# A nanobody against basic phospholipase A2 CM-II

The target was basic phospholipase A2 CM-II from Naja mossambica.

Target sequence: NLYQFKNMIHCTVPSRPWWHFADYGCYCGRGGKGTAVDDLDRCCQVHDNCYGEAEKLGCWPYLTLYKYECSQGKLTCSGGNNKCAAAVCNCDLVAANCFAGARYIDANYNINLKERCQ

Starting nanobody, numbered sequentially rather than by an antibody scheme: QVQLVESGGGMVQPGGSLRLSCAASGFIENLLAMSWVRRAPGKGPEWVSTIVILVGKISYADSVKGRFTISRDNAKNTLYLQMNSLKPEDTALYYCATLTVEDDENYIHWGQGTQVTVSS

Backbone model:
């Protein structure tokens, strides 16, 4: 669920508070359309699409409780997850790892969605 | 303890509109998200829409995009679902759900539901 995703971000990107990823580019947090502005925004675009696919399967990405572990900065989705939990856990795991590998560009935080995300 | 009370359901003809309300009361600190979920006769529950409280992100199931609008009155802790262009397939019991956090644990709370019936 959303609380677990927040903790995954803390696991892979401990140097930044989670809300730095909650209003970034065209896809991170708010938005959901337009051209991604950088690699971090593309991580969020992929995550949004991943949630969309889970929803088509009848899953509830914002509410689904899944089993995962964070050990020494390494995320894993545990084997006891049912179909929806496994799907959503993977969406979140991929995004959190993607955030860790992407450059954060301060100018892309809190951009004008009407002007830049059409 | 969180209590959720849905209201605003009823019978309408295809193409009609309804506005559902969900009043949240009790211990509602640390609300992370509020959602609408529906259960049609003979079917399992289907997610409809979510609003993420802190960032204001709104998401809809494909089946309701463009027809339904989720909103929230922060002052009254009330969640709304404006339903336009209703179809017979929208007939269901509509539930309000919340995701909250207490003492590093997370919880989902459910209301009792409000019935929406769309028929000629």
């Amino acid at each position: 669920n959303l609380y677990q995703f927040k903790n995954m971000i803390h696991c892979t990107v401990p140097s930044r508070p989670w809300w730095h990823f909650a209003d970034y580019g065209c896809y991170c947090g708010r938005g959901g359309k337009g051209t991604a502005v950088d690699d971090l925004d593309r991580c969020c675009q992929v995550h949004d699409n991943c949630y969309g696919e889970a929803e088509k399967l009848g899953c509830w990405p914002y509410l689904t409780l899944y089993k995962y572990e964070c050990s020494q900065g390494k995320l894993t989705c545990s084997g006891g997850n049912n179909k929806c939990a496994a799907a959503v856990c993977n969406c979140d795991l991929v995004a959190a790892n993607c955030f860790a590998g992407a450059r954060y560009i301060d100018a892309n935080y809190n951009i004008n969605l009407k002007e830049r995300c059409q | 303890q969180v209590q959720l009370v849905e209201s605003g359901g009823g019978m309408v003809q295809p193409g009609g509109s309804l506005r559902l309300s969900c009043a949240a009361s009790g211990f509602i600190e640390n609300l992370l998200a509020m959602s609408w979920v529906r259960r049609a006769p003979g079917k399992g529950p289907e997610w409809v829409s979510t609003i993420v409280i802190l960032v204001g992100k709104i998401s809809y199931a494909d089946s309701v995009k463009g027809r339904f609008t989720i909103s929230r009155d922060n002052a009254k802790n009330t969640l709304y679902l404006q339903m336009n262009s209703l179809k017979p397939e929208d007939t269901a019991l509509y539930y309000c759900a919340t995701l909250t956090v207490e003492d590093d644990e997370n919880y989902i709370h459910w209301g009792q539901g409000t019935q929406v019936t769309v028929s000629s």

All structures and outcomes below were computed, and none was confirmed by experiment.

## CDR3 and CDR2 against the target's loops

The first variant swapped the binder's Ile108 to Leu, in CDR3, which seemed inconsequential for predicted binding. Ile108 had rested against the target's Leu63, whereas leucine, the same size but branched farther out, only grazed it. Elsewhere, the binder's Asn30 and Leu99 gained backbone hydrogen bonds to the target's Tyr3, and its Leu32 reached the target's Leu2, with no net benefit. The starting design remained the running best.

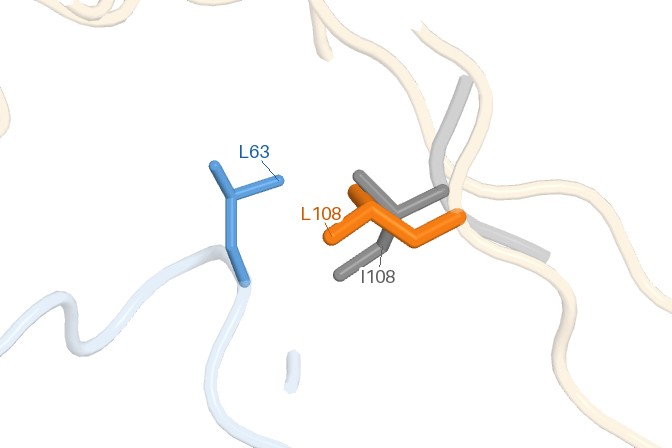
Ile108 to Leu beside the target's Leu63, with the old side chain gray, the new one orange and target residues blue. Dashes in these pictures mark polar contacts in a single prediction; the text counts only contacts that most of the models share.

After Lys57 to Val in CDR2 and Leu99 to Arg in CDR3, the binder was predicted to bind far more loosely. Lys57 had formed a salt bridge with the target's Asp48 and a hydrogen bond to the backbone of its Gly29, while Leu99 had lain against the target's Asn1. Valine's side chain can make neither polar interaction, and arginine might be unwelcome near a positively charged amino terminus. The variant could not be placed reliably on the target, however, and neither swap could be blamed alone.

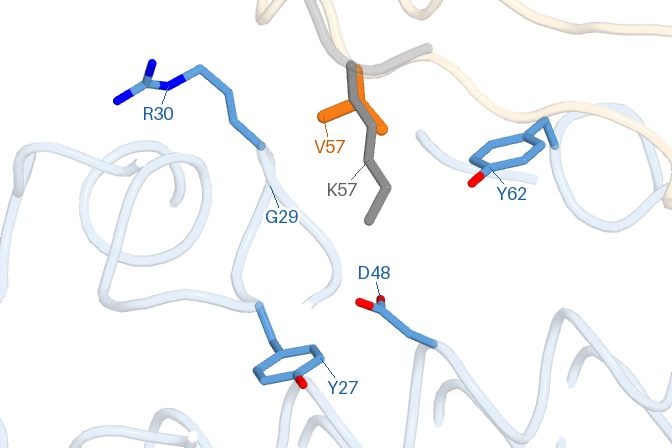
Lys57 to Val, with the target's Tyr27, Gly29, Arg30, Asp48 and Tyr62.

With Val52 to Phe in CDR2, the modelled binder held the target far more loosely than the running best did. Val52 had nestled against the target's Leu2 and Tyr62. No trustworthy arrangement emerged for the phenylalanine variant, but a plausible reading was that the ring needed more room than this spot offered.

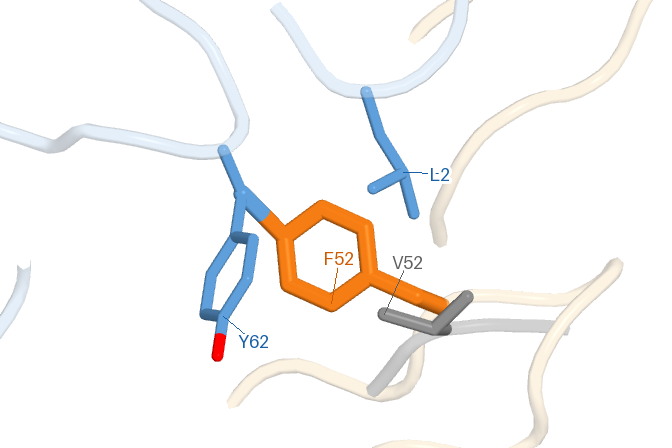
Val52 to Phe beside the target's Leu2 and Tyr62.

## The CDR2 tip and the target's amino terminus

Per the model, Val55 to Ser in CDR2 probably boosted affinity for the target. Valine had leaned on the target's Ala22; serine instead lay against its Gly29 and hydrogen-bonded to the backbone there. Glycine leaves its backbone accessible, so a small hydroxyl group probably suited this loop better than a purely nonpolar side chain. The binder's Asp104 also gained a backbone hydrogen bond to the target's Tyr3. This variant became the running best.

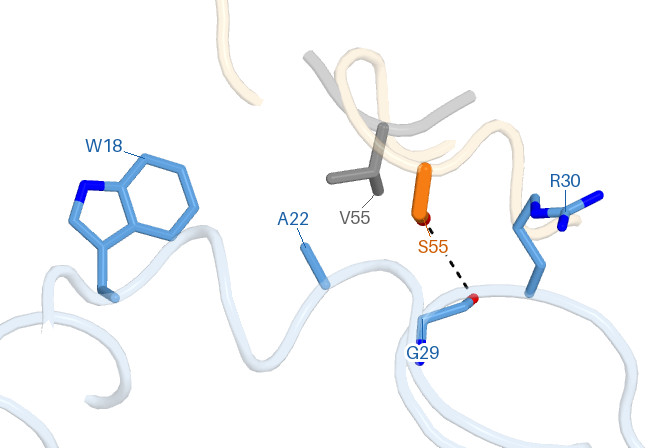
Val55 to Ser, with the target's Trp18, Ala22, Gly29 and Arg30.

Next to the running best, the variant with Ser55 to Thr and Asn106 to Ser was predicted to bind better. Threonine kept the hydrogen bond to the target's Gly29 backbone and, having an extra methyl group, recovered the contact with its Ala22. In CDR3, Ser106 did what asparagine had done, hydrogen-bonding to the target's Asn1 and touching its Tyr3. The visible change was at position 55, but the pairing left the credit unassigned. Both swaps were carried forward.

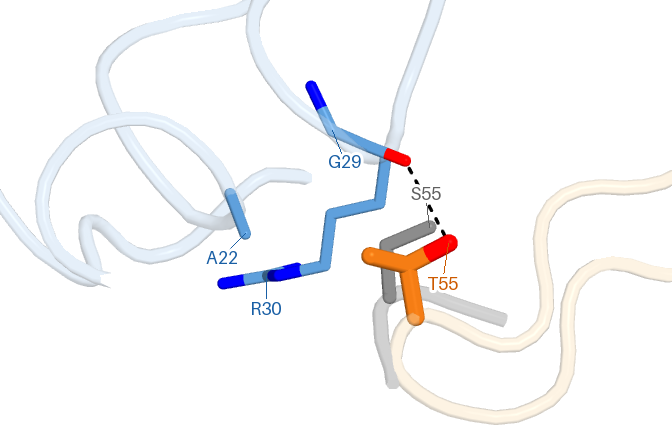
Ser55 to Thr, with the target's Ala22, Gly29 and Arg30.

Ser35 to Ile in CDR1 and Ser106 to Gln, placed together in the running best, appeared unfavorable to predicted binding. Ser35 had only brushed the target's Leu63, whereas isoleucine pressed against both that residue and its Trp60. Gln106 preserved serine's contacts with the target's Asn1 and Tyr3. The binder's Leu99 also reached Leu63, but its Val52 left the target's Leu2, and its Ser59 lost both packing and hydrogen bond at the target's Tyr62. The new contacts may have come at the expense of CDR2's fit, and neither swap was kept.

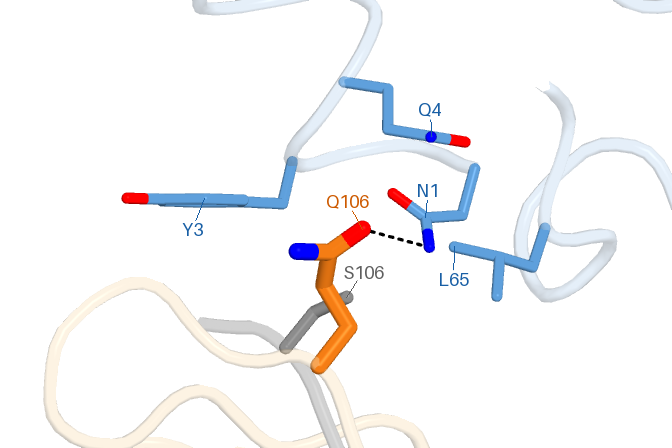
Ser106 to Gln, with the target's Asn1, Tyr3, Gln4 and Leu65.

## The target's aromatic side chains

After Ser59 to Met in CDR2, the binder was expected to bind more loosely. Methionine still lay against the target's Tyr62 but gave up serine's hydrogen bond to it. The binder's Thr55 also lost its bond to the target's Gly29 backbone, suggesting that the longer side chain disturbed the seating of the loop.

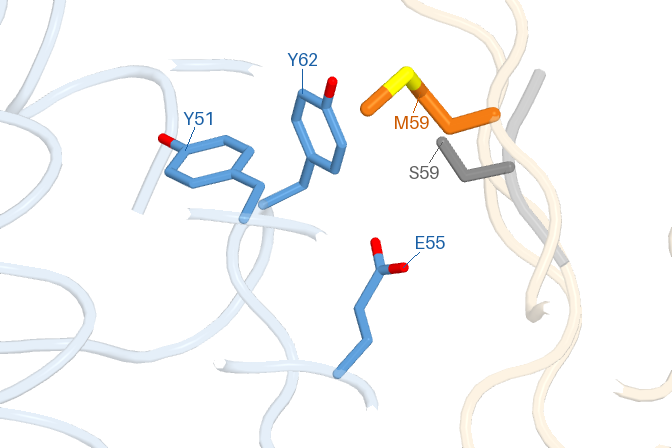
Ser59 to Met, with the target's Tyr51, Glu55 and Tyr62.

With Leu54 to Trp in CDR2 and Asp104 to Met in CDR3, the modelled binder held on about as tightly as the running best. Tryptophan met the target's Trp18, as leucine had, and found no further partner for its larger ring. Methionine, like aspartate, merely skimmed the target's Tyr3. The running best stayed as it was.

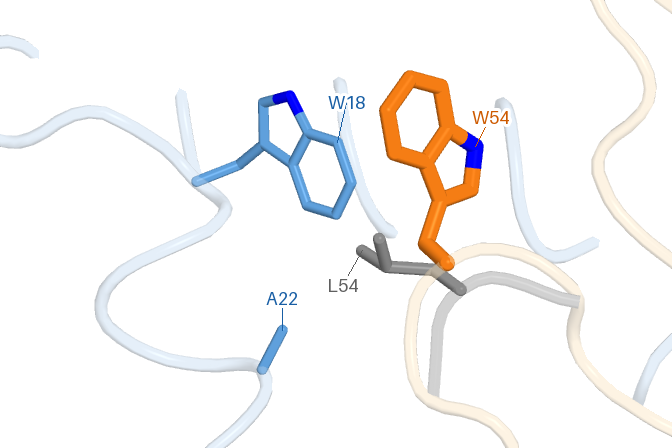
Leu54 to Trp beside the target's Trp18 and Ala22.

According to the model, Asp104 to Tyr probably did not alter affinity. A glancing contact with the target's Tyr3 became a backbone hydrogen bond, but the new ring gained no packing. That suggested the side chain at this position contributed little, and the swap was not retained.

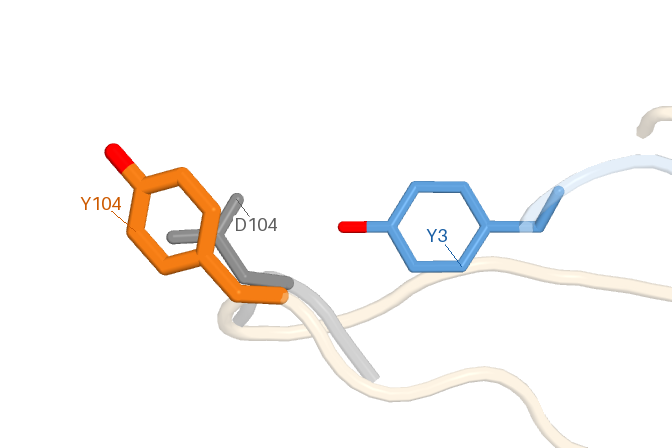
Asp104 to Tyr beside the target's Tyr3.

## CDR1 and CDR2 around the target's Tyr62 and Leu63

Compared with the running best, the Ser35 to Met variant was predicted to bind worse. Methionine turned serine's faint touch on the target's Leu63 into real packing, and the binder's Leu99 joined it there, but its Ser59 slipped off the target's Tyr62. The isoleucine variant had shown a similar exchange. With position 35 now changed alone, it seemed likely that bulk here shifted the binder against this target loop.

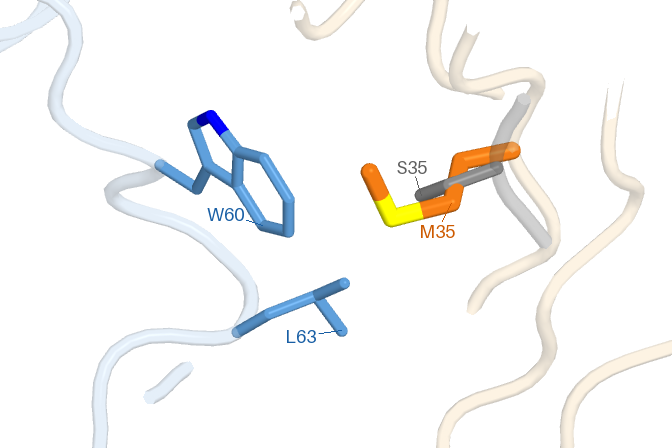
Ser35 to Met beside the target's Trp60 and Leu63.

After Val52 to Tyr, computed binding was far looser. Tyrosine reached the same target residues as valine, Leu2 and Tyr62, but the binder's Thr55 lost both its packing and its hydrogen bond at the target's Gly29. As the phenylalanine result had hinted, a ring probably did not fit, and here it seemed to lever the CDR2 tip away.

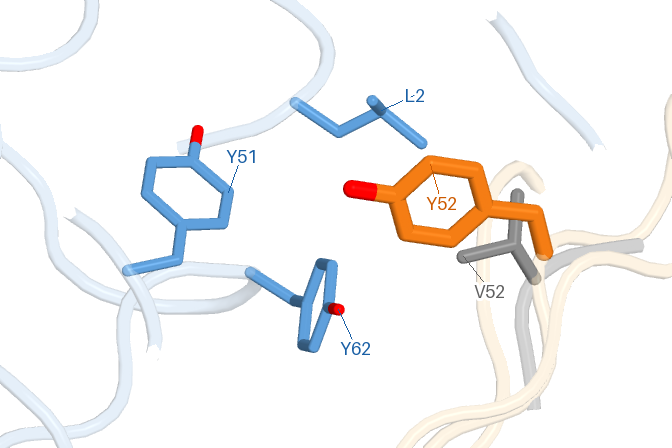
Val52 to Tyr, with the target's Leu2, Tyr51 and Tyr62.

With Ser59 to Tyr, the binder's predicted hold was far weaker than that of the running best. The ring lay against the target's Tyr62 without serine's hydrogen bond. The binder's Trp47 gained contact with that tyrosine and its Lys57 with the target's Arg30, but its Val52 lost Tyr62 and its Thr55 lost the bond to the target's Gly29. Accommodating the ring apparently cost CDR2 more than the new contacts returned.

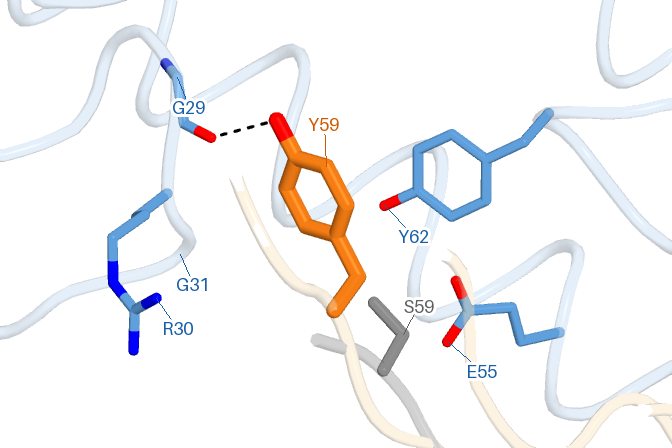
Ser59 to Tyr, with the target's Gly29, Arg30, Gly31, Glu55 and Tyr62.

Per the model, Ala33 to Val in CDR1 probably raised affinity. Alanine had made no consistent contact, whereas valine reached the target's Leu2, Tyr62 and Leu63, presumably filling a hydrophobic gap among them. The binder's Ser59 lost its packing and hydrogen bond at Tyr62, so those interactions were evidently dispensable in this setting. The variant became the running best.

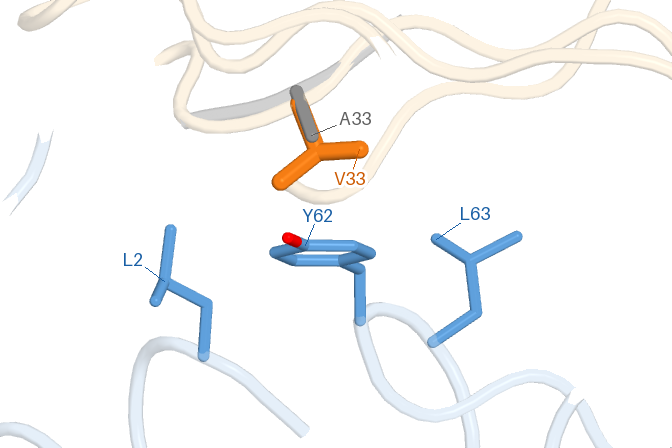
Ala33 to Val, with the target's Leu2, Tyr62 and Leu63.

Next to this running best, the Ser59 to Trp variant bound far worse in the prediction. Serine by now only grazed the target's Glu55 and Tyr62. Tryptophan spread across the target's Asp48, Tyr51 and Tyr62 and hydrogen-bonded to the last, yet the binder's Val52 and Leu99 both came away from the target's Leu2. The indole looked well supplied with partners, but probably wedged apart more valuable hydrophobic packing.

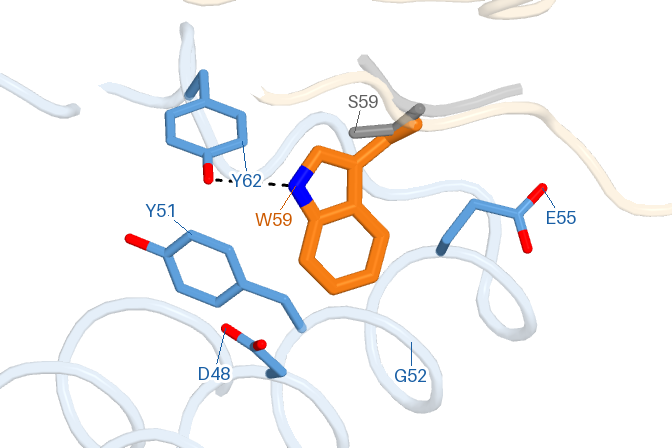
Ser59 to Trp, with the target's Asp48, Tyr51, Glu55 and Tyr62.

Ser59 to Lys and Ser106 to Val, placed in the running best, seemed to make no difference to predicted binding. Lysine lay along the target's Tyr62 and formed a salt bridge with its Glu55. Valine gave up the hydrogen bond to the target's Asn1 while packing against its Asn1, Tyr3 and Leu65. The binder's Ser35 and Leu99 gained the target's Leu63, but its Val33 and Leu99 lost the target's Leu2. The salt bridge may have paid for lysine's length, or valine may have compensated; neither swap was kept.

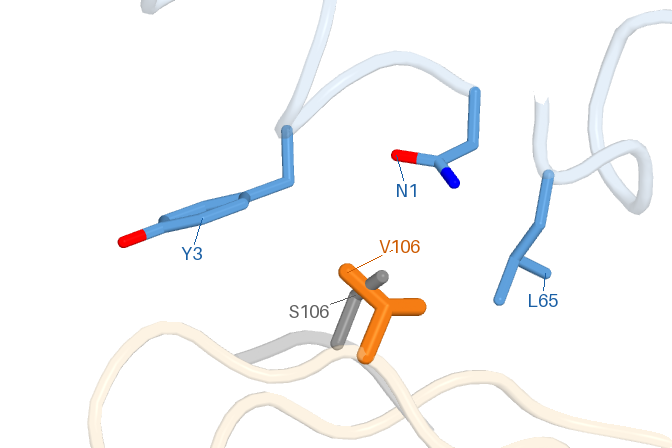
Ser106 to Val, with the target's Asn1, Tyr3 and Leu65.

## The CDR2 tip beside the target's Gly29

After Leu54 to Lys and Thr55 to Val, the binder was expected to bind more loosely. Leucine's contact with the target's Trp18 disappeared, and lysine found no stable partner. Valine touched the target's Gly29 and Arg30, but lost its Ala22 and had no hydroxyl for the backbone hydrogen bond. Either swap could have accounted for the decline.

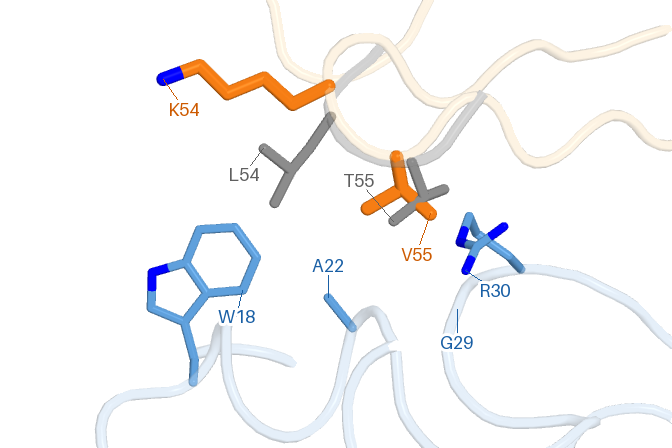
Thr55 to Val and Leu54 to Lys, with the target's Trp18, Ala22, Gly29 and Arg30.

With Val52 to Ile and Thr55 to Val, the modelled binder held on more loosely than the running best. Isoleucine kept the target's Tyr62 but lost its Leu2. Val55 covered the target's Ala22, Gly29 and Arg30, again without the hydrogen bond. Valine is nearly threonine's shape, so this fitted the idea that the hydroxyl mattered, although isoleucine may have shared the cost.

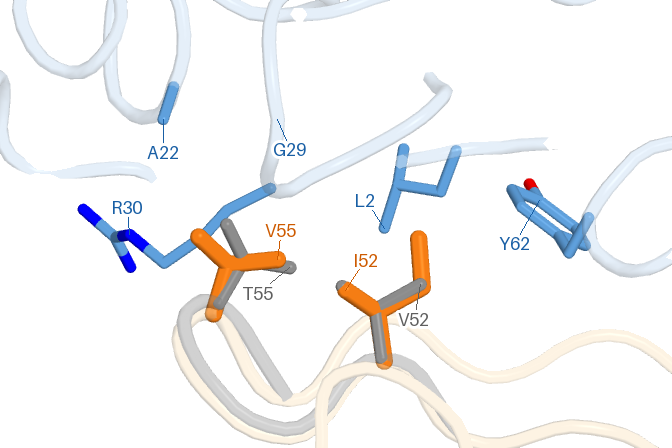
Thr55 to Val and Val52 to Ile, with the target's Leu2, Ala22, Gly29, Arg30 and Tyr62.

## The rim around the target's Tyr3

According to the model, Glu105 to Phe in CDR3 probably left affinity unchanged. Both side chains made only passing contact with the target's Tyr3. Trading a charge for a ring to so little effect suggested a position largely outside the interface, and glutamate stayed.

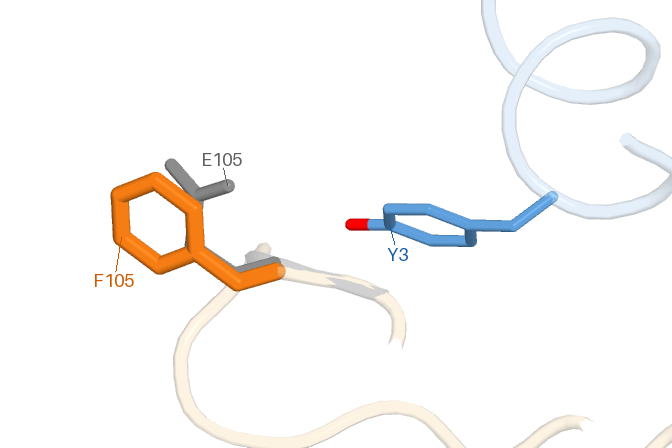
Glu105 to Phe beside the target's Tyr3.

Set against the running best, the variant with Leu32 to Phe in CDR1 and Asp104 to Lys was predicted to bind about equally well. Phenylalanine kept leucine's contact with the target's Tyr3 and added its Lys6 and Trp18, while Lys104 lost the hydrogen bond that aspartate by then made to Tyr3. The binder's Ser59 regained its bond to the target's Tyr62, and its Leu99 moved from the target's Leu2 to Leu63. Gains and losses may have cancelled, or all may have been minor. Neither swap was carried forward.

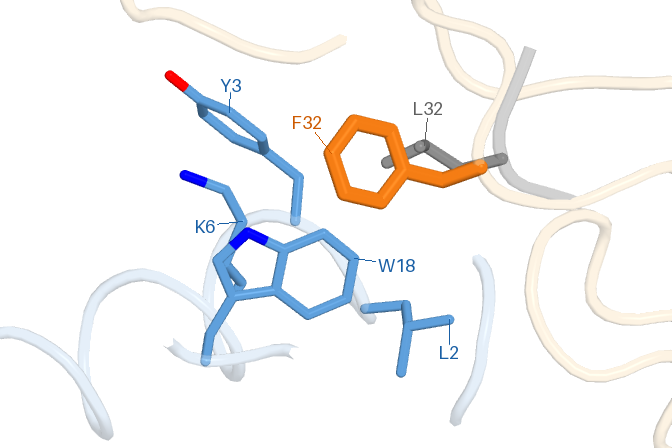
Leu32 to Phe, with the target's Leu2, Tyr3, Lys6 and Trp18.

## The whole interface

The best design overall differed from the start by Ala33 to Val, Val55 to Thr and Asn106 to Ser, and it was predicted to bind far better, with a confidently modelled interface.

Final sequence: QVQLVESGGGMVQPGGSLRLSCAASGFIENLLVMSWVRRAPGKGPEWVSTIVILTGKISYADSVKGRFTISRDNAKNTLYLQMNSLKPEDTALYYCATLTVEDDESYIHWGQGTQVTVSS

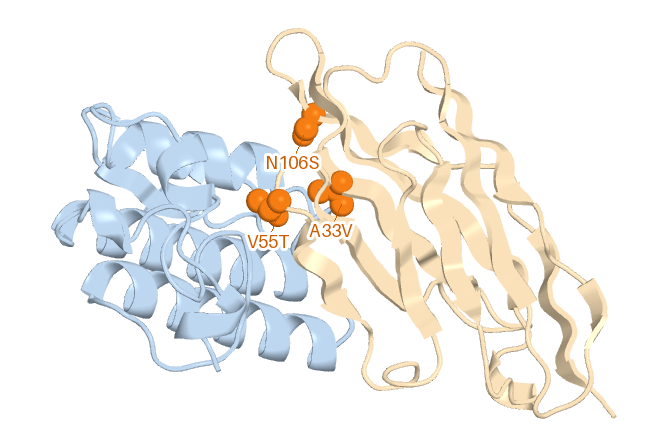
The final complex, with the target pale blue, the binder pale orange and the side chains that differ from the start as orange spheres.

The predictions favored compact hydrophobic side chains against the target's Leu2, Tyr62 and Leu63, with valine at binder positions 33 and 52. At binder position 55 they favored a small hydroxyl residue able to bond to the target's Gly29 backbone, with threonine also reaching its Ala22. The best design paired the binder's Lys57 with the target's Asp48, its hydrophobic Leu54 with the target's Trp18, and its Leu99 and Ser106 with the target's amino terminus, although these positions were only changed alongside others. Framework residues Val37, Pro45, Trp47 and Trp110 surrounded the target's Trp60 and were never varied.

The predictions disfavored aromatic rings at binder positions 52 and 59, methionine at 59, added bulk at 35 and loss of the hydroxyl at 55, while the swaps tried at 32, 104, 105 and 108 were tolerated without benefit. Extra size was favored where it appeared to fill a gap, as at 33, and was best avoided where it loosened the CDR2 tip from the target's Gly29.